Substitutions in a minibinder against a Cellvibrio DUF306 protein

The starting design was a 69-residue minibinder set against a DUF306 domain-containing protein from Cellvibrio, of which the target sequence may be a single domain.

Target: MINKIALVVLLGGSSFAYADMSQQELAVGKWTIAPEWQQRFSPECRSMTIEFTRDQKIIRTTGELEYSSQAEFTKVGDKIRIDEKLIDSNSKLSCGYKSAEAVISHLNQNAYFSVSQDRLYYYRSDKEKSLVVFSRTK

Starting design: QEDMEEFVLFITDEEFEKIRAAWLANGYPDNIQRWDDREFTFYYDPSDDSEEVERIMLNRLDEIRRAAQ

This is the structural model for those sequences.
């Protein structure tokens, strides 16, 4: 009945239940620009969505651009660095970029994230302050 | 040290030229970094109220956009 508390007797300096959830696993799902951050984007870019799949692909939409990429994730401190390689794109324009390749080239220079609850924090570097916040979609 | 506050926008070059003028007209420092594609960081003194700075500048950005319609 209440003997489940005894099963966690060896939670010394670490929470084993939380150690099973990586930032990559927490990121799986679909995200949109948090409402309080949308005004910082040109109107055509506010409908941006990002989906992280379990097989480490990213599906991104922004304006009329849609693309998918294979992502490589590298843990850097408490953040994850993202490196994307394009798989497919509908070849539409995106938010001042000429192509999905241009978007990926920009992001690959210095893209990091962390996830906390239903928030995805996006960073230019491993610095503390995020430059964009995304909200998980239902 | 990196103790300056940051205000980040993802805007067009046209919007940037106008918002930069407003930034400087409000007396904020001419300390602005353009990253490679449409990302702009405006640095300002941490003694300023960041909520007020951002509200003022986001309101100005809104005005710039409405005037461009």

The binder's first strand ran alongside the target, with Phe10 forming backbone hydrogen bonds to the target's Arg40 and Ser42 and resting against its Phe41, Leu131 and Val132. The binder's Glu5, Glu39 and Glu54 made salt bridges with the target's Lys129, Arg124 and Arg40, respectively. Its second helix brought Leu58 and Arg65 up to the target's Gln39 and neighboring residues. All structures and effects described here were computed, with each predicted complex judged at its interface, and none was measured.

The first mutant, F10I/E39V, was predicted to weaken binding relative to the starting design. The binder's Ile10 kept the backbone hydrogen bonds and the contact with the target's Phe41, but no longer reached its Leu131 or Val132. Val39, short and uncharged, gave up the salt bridge to the target's Arg124 and the contact with its Leu131. Either loss could have been responsible.

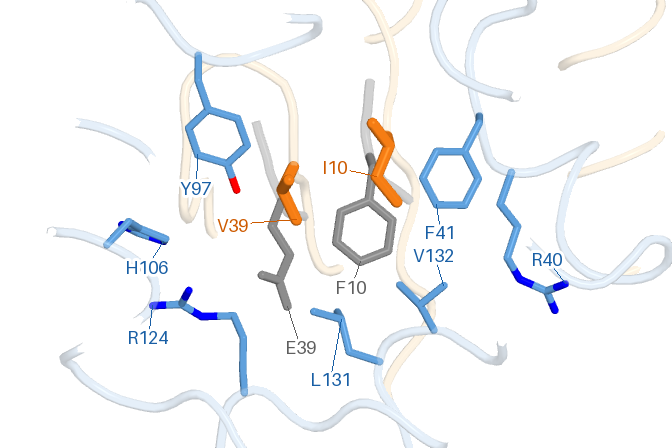
F10I/E39V is shown near the target's Arg40, Phe41, Arg124 and Leu131, with old side chains gray, new ones orange and target residues blue. Only one of the repeated predictions is pictured each time, with dashes for its possible hydrogen bonds; a bond that most other predictions lack is treated as absent in the text.

E15D/L58K was less likely to bind, by the model. In the binder's first helix, shortening Glu15 to aspartate removed a hydrogen bond to the target's Ser42. Lys58 gained a hydrogen bond to the backbone of the target's Glu36, but put a positive charge beside its Arg40, where leucine had packed. Repulsion may have added to the cost of the lost bond.

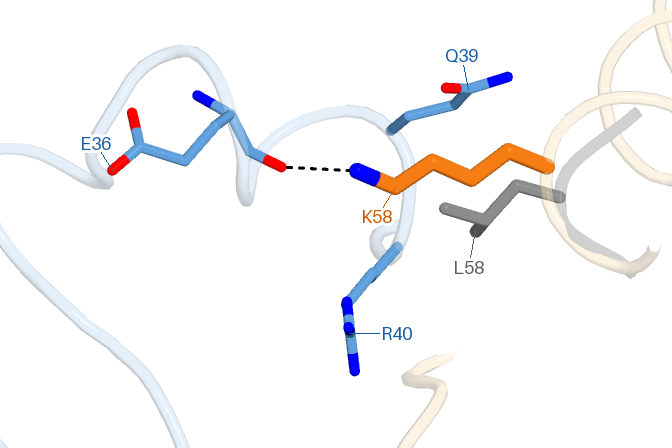
L58K is shown with the target's Glu36, Gln39 and Arg40.

With F10T/L58Y/D62S, predicted binding diminished sharply. The mutant could not be placed reliably on the target, so its contacts are unknown. The binder's Phe10 and Leu58 had both supplied nonpolar packing, whereas Asp62 had only grazed the target's Gln39. Trading a large ring for a small, polar threonine is a plausible cause, though it was not isolated.

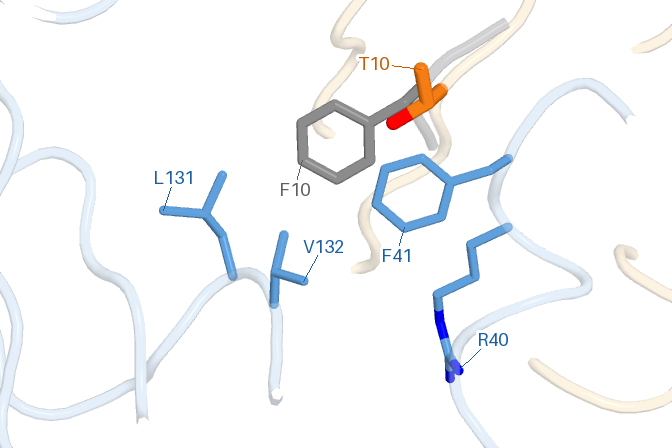
F10T, laid onto the earlier design's pose, is shown with the target's Arg40, Phe41, Leu131 and Val132.

The model rated E2V/E54A/R65E as less likely to bind. The binder's Glu65 turned a close approach of like charges into a salt bridge with the target's Arg46, but lost arginine's hydrogen bonds to the backbone of the target's Gln39 and Phe41. Ala54 forfeited the bridge to the target's Arg40, while position 2 had hardly been involved. The new charge pair apparently did not cover these losses.

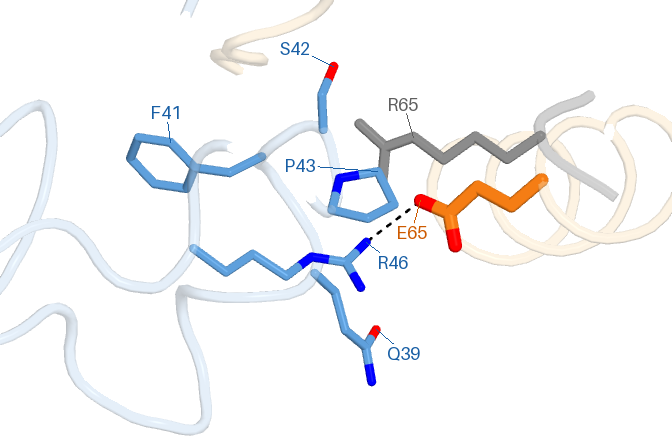
R65E is shown with the target's Gln39, Phe41, Pro43 and Arg46.

E15K alone was predicted to weaken binding greatly. The binder's Glu15 had hydrogen-bonded to the target's Ser42, and with lysine there the model found no dependable arrangement of the complex. Lysine reverses the charge and cannot accept a hydrogen bond. Together with the earlier aspartate, this suggests that the position needs both an acceptor and enough reach.

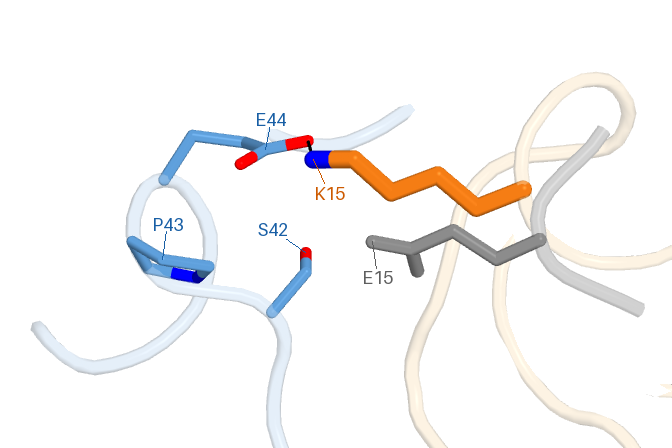
E15K is shown with the target's Ser42, Pro43 and Glu44.

V8T was predicted to boost binding and became the running best. Threonine resembles valine in size and branching and also suits a strand, and the binder's Thr8 lay against the target's Leu131 just as valine had. The salt bridge from the binder's Glu5 to the target's Lys129 disappeared, so these contacts do not explain the gain.

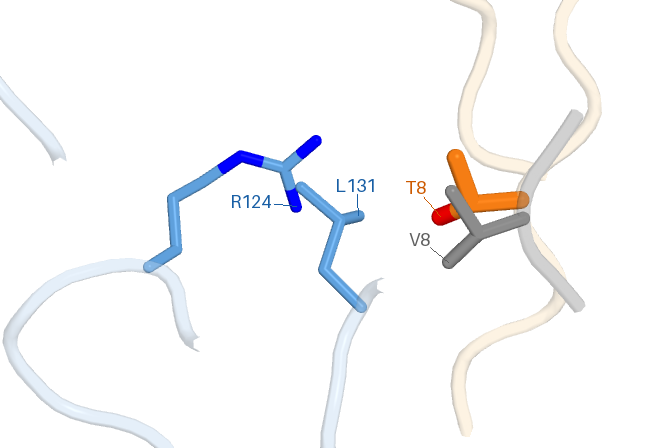
V8T is shown with the target's Arg124 and Leu131.

Added to this running best, F10Q made binding far less likely, by the model. No trustworthy complex emerged. Glutamine has the same backbone groups as phenylalanine, so the likely problem was its flexible, polar side chain, a poor substitute for a ring lying among the target's Phe41, Leu131 and Val132.

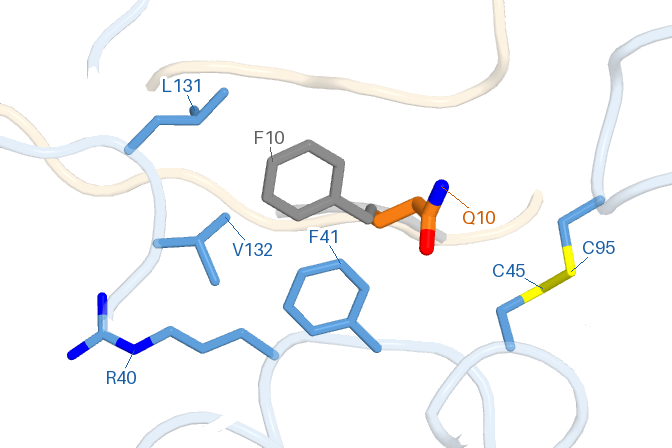
F10Q is shown with the target's Arg40, Phe41, Leu131 and Val132.

E5N/E39Y/L58Y was predicted to diminish binding. The binder's Tyr39 leaned on the target's Leu131, but lost glutamate's salt bridge to Arg124 and the hydrogen bond it made to His106 in the running best. Tyr58 lay against the target's Gln39 and Arg40 and hydrogen-bonded to the latter, while Asn5 dropped an already faint contact. Salt bridges from the binder's Arg38 and Glu54 also vanished, so the added aromatic packing may have cost too much charge pairing.

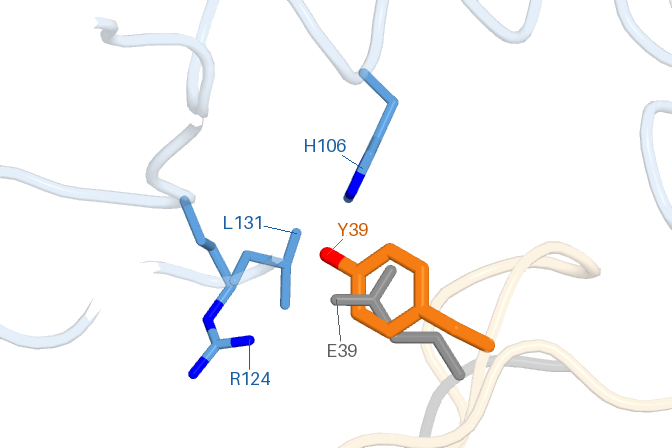
E39Y is shown with the target's His106, Arg124 and Leu131.

Predicted binding also weakened with F10Y, which added just a hydroxyl group. The binder's Tyr10 kept its backbone hydrogen bonds and still met the target's Phe41 and Val132, but not Leu131. Elsewhere, the binder's Glu5 regained its salt bridge, while Glu6 lost one to the target's Arg124 and Thr12 lost a backbone hydrogen bond to its Ser42. A polar tip seems to fit poorly in this nonpolar patch.

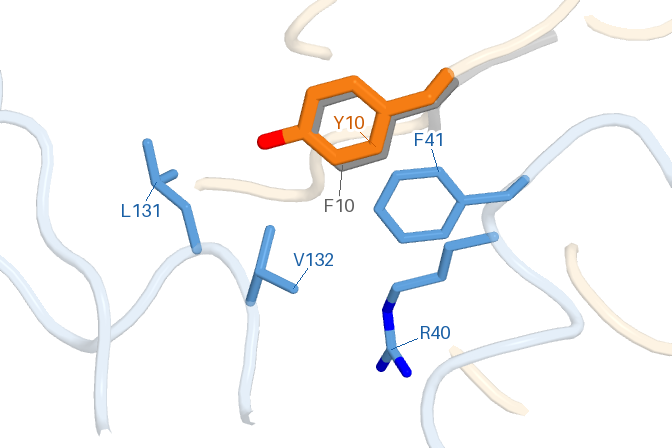
F10Y is shown with the target's Arg40, Phe41, Leu131 and Val132.

D36E left predicted binding essentially unchanged and was not kept. The longer side chain, on the binder's second strand, shifted from the target's Tyr97 to its His106, and the binder's Glu5 again paired with the target's Lys129. The charge was preserved, and one contact appears to have stood in for another.

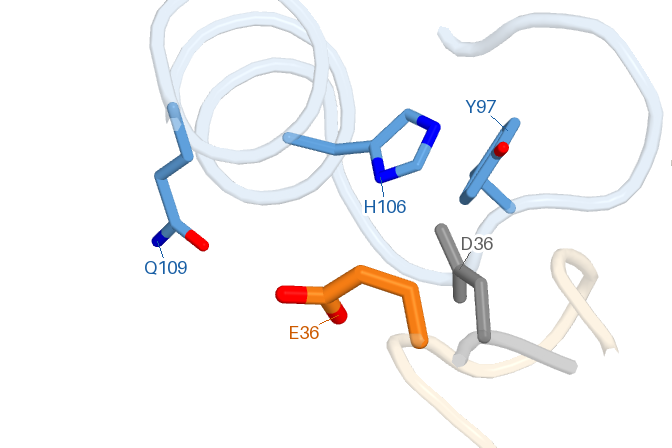
D36E is shown with the target's Tyr97, His106 and Gln109.

F10Y/W35T/E39I was less likely to bind than the running best, by the model. The binder's Tyr10 lost touch with the target's Leu131 and Val132. Thr35 and Ile39 both settled against the target's His106, giving up tryptophan's packing and glutamate's salt bridge with its Arg124. Since F10Y had already lowered the prediction alone, the cost of leaving Arg124 cannot be read from this mutant.

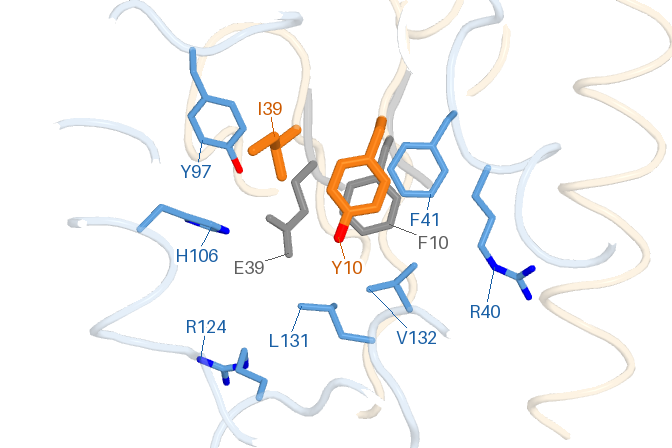
F10Y and E39I are shown with the target's Phe41, His106, Arg124 and Leu131.

A large drop in predicted binding followed D37L/T41V/L58Q. In a binder loop, Leu37 gained contacts with the target's Tyr97 and His106, and Val41 stayed as marginal as threonine had been. Gln58 lost leucine's packing and backbone hydrogen bond with the target's Gln39, and only brushed its Arg40. Loosening this helix contact may have mattered, but the contacts do not fully account for so large a fall.

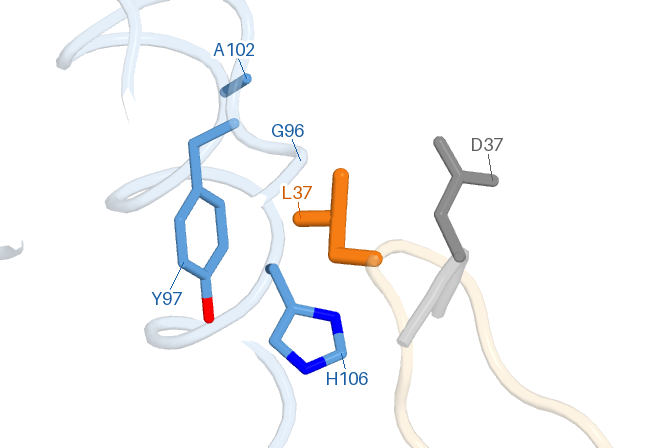
D37L is shown with the target's Gly96, Tyr97, Ala102 and His106.

D37E/N59D was predicted to strengthen binding, and it became the running best, retaining V8T. The binder's Glu37, one carbon longer than aspartate, rested against the target's Gly96, which it had previously just skimmed. Asp59 remained at the fringe of the target's Gln39. The binder's Asp62 gained a hydrogen bond to that glutamine, Asp36 met the target's His106, and a salt bridge from the binder's Glu5 returned as one from Glu6 went. Longer reach or added negative charge could have helped, but the substitutions were not tested separately.

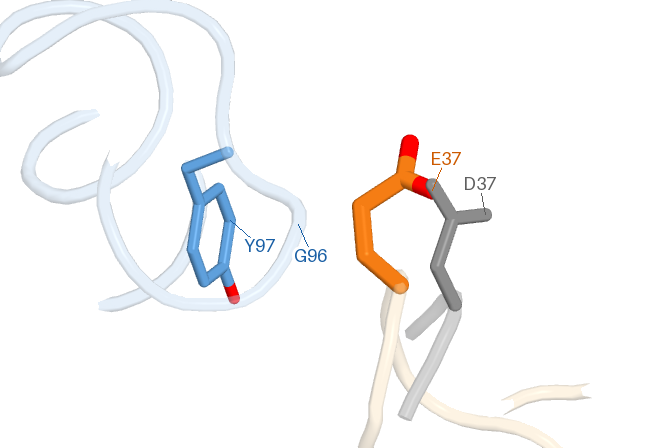
D37E is shown with the target's Gly96 and Tyr97.

Against this running best, E54R was predicted to diminish binding. The binder's Glu54 had formed salt bridges with the target's Arg40 and Lys129, whereas arginine made only glancing contact with Arg40. The binder's Glu6 also lost its backbone hydrogen bond to the target's Lys129. This loss and the earlier one involving alanine are both consistent with a need for negative charge at position 54.

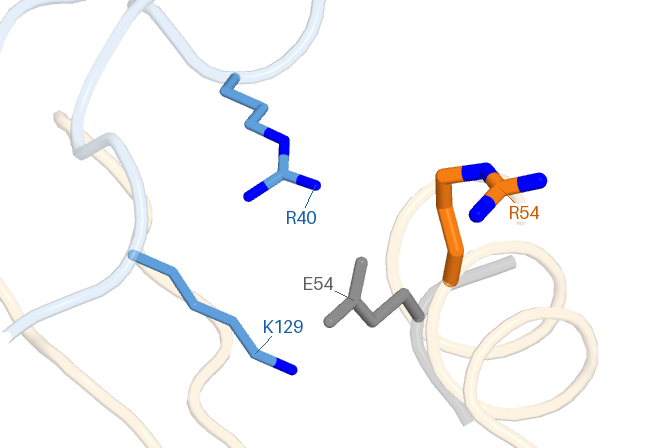
E54R is shown with the target's Arg40 and Lys129.

W35Y/D36G/R65W was more likely to bind, by the model, and took over as the running best. The binder's Trp65 gave up arginine's hydrogen bonds but spread across the target's Gln39, Phe41, Ser42, Pro43 and Arg46, with no like charge facing Arg46. Tyr35 kept a ring against the target's Arg124. Gly36 lost a hydrogen bond to the target's Tyr97, though the binder's Glu37 gained a backbone hydrogen bond to it. Some other contacts lapsed, including that between the binder's Phe10 and the target's Leu131. The broad tryptophan contact is an appealing explanation, but the gain belongs to the substitutions together.

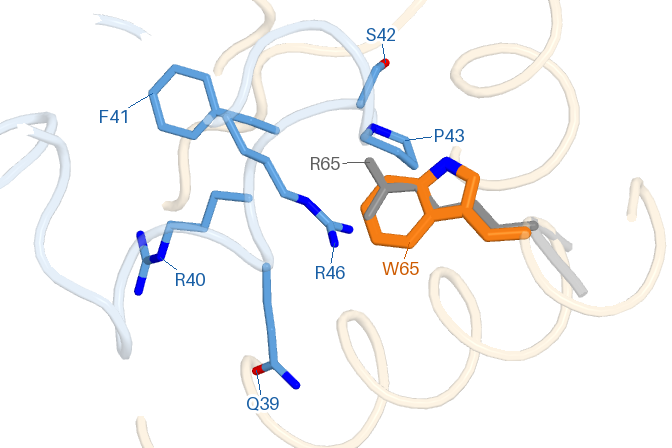
R65W is shown with the target's Gln39, Phe41, Ser42, Pro43 and Arg46.

E5N/E39A was predicted to weaken binding. The binder's Asn5 lost the salt bridge to the target's Lys129, and Ala39 lost the bridge to its Arg124 and the hydrogen bond to its His106. The binder's Glu6 picked up Arg124, evidently without making up the difference. Earlier mutants had gained or lost the Glu5 bridge with no consistent outcome, which makes position 39 the likelier cause.

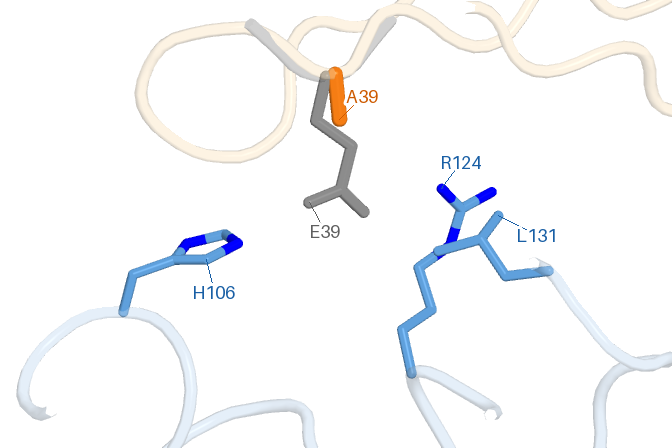
E39A is shown with the target's His106, Arg124 and Leu131.

The best design overall carried V8T/W35Y/D36G/D37E/N59D/R65W. It was far more likely to bind than the starting design, by the model, and its interface was predicted with confidence.

Final design: QEDMEEFTLFITDEEFEKIRAAWLANGYPDNIQRYGEREFTFYYDPSDDSEEVERIMLDRLDEIWRAAQ

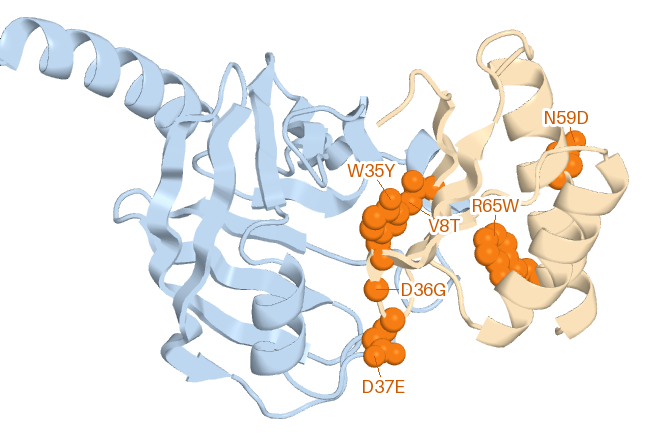
The final complex is shown with the target pale blue, the binder pale orange and the side chains that differ from the start as orange spheres.

For this target, the predictions favor a binder strand that hydrogen-bonds to the backbone around the target's Arg40 and Ser42, with phenylalanine at binder position 10 against the target's Phe41. Glutamine and even tyrosine did worse there. Threonine is preferred to valine at binder position 8, beside the target's Leu131.

The predictions also favor glutamates at binder position 15, facing the target's Ser42, at 54, facing its Arg40, and at 39, facing its Arg124 and His106. Positive charge at 15 or 54 is best avoided. Every mutant that replaced the binder's Glu39, or its Leu58 against the target's Gln39 and Arg40, fared worse, although each carried other substitutions. With the same caution, the predictions support an aromatic ring at binder position 35 against the target's Arg124, glutamate at 37 along its Gly96 and Tyr97, and tryptophan at 65 over the loop around its Pro43. They give little support to adding nonpolar contacts at the expense of the glutamates that pair with the target's arginines.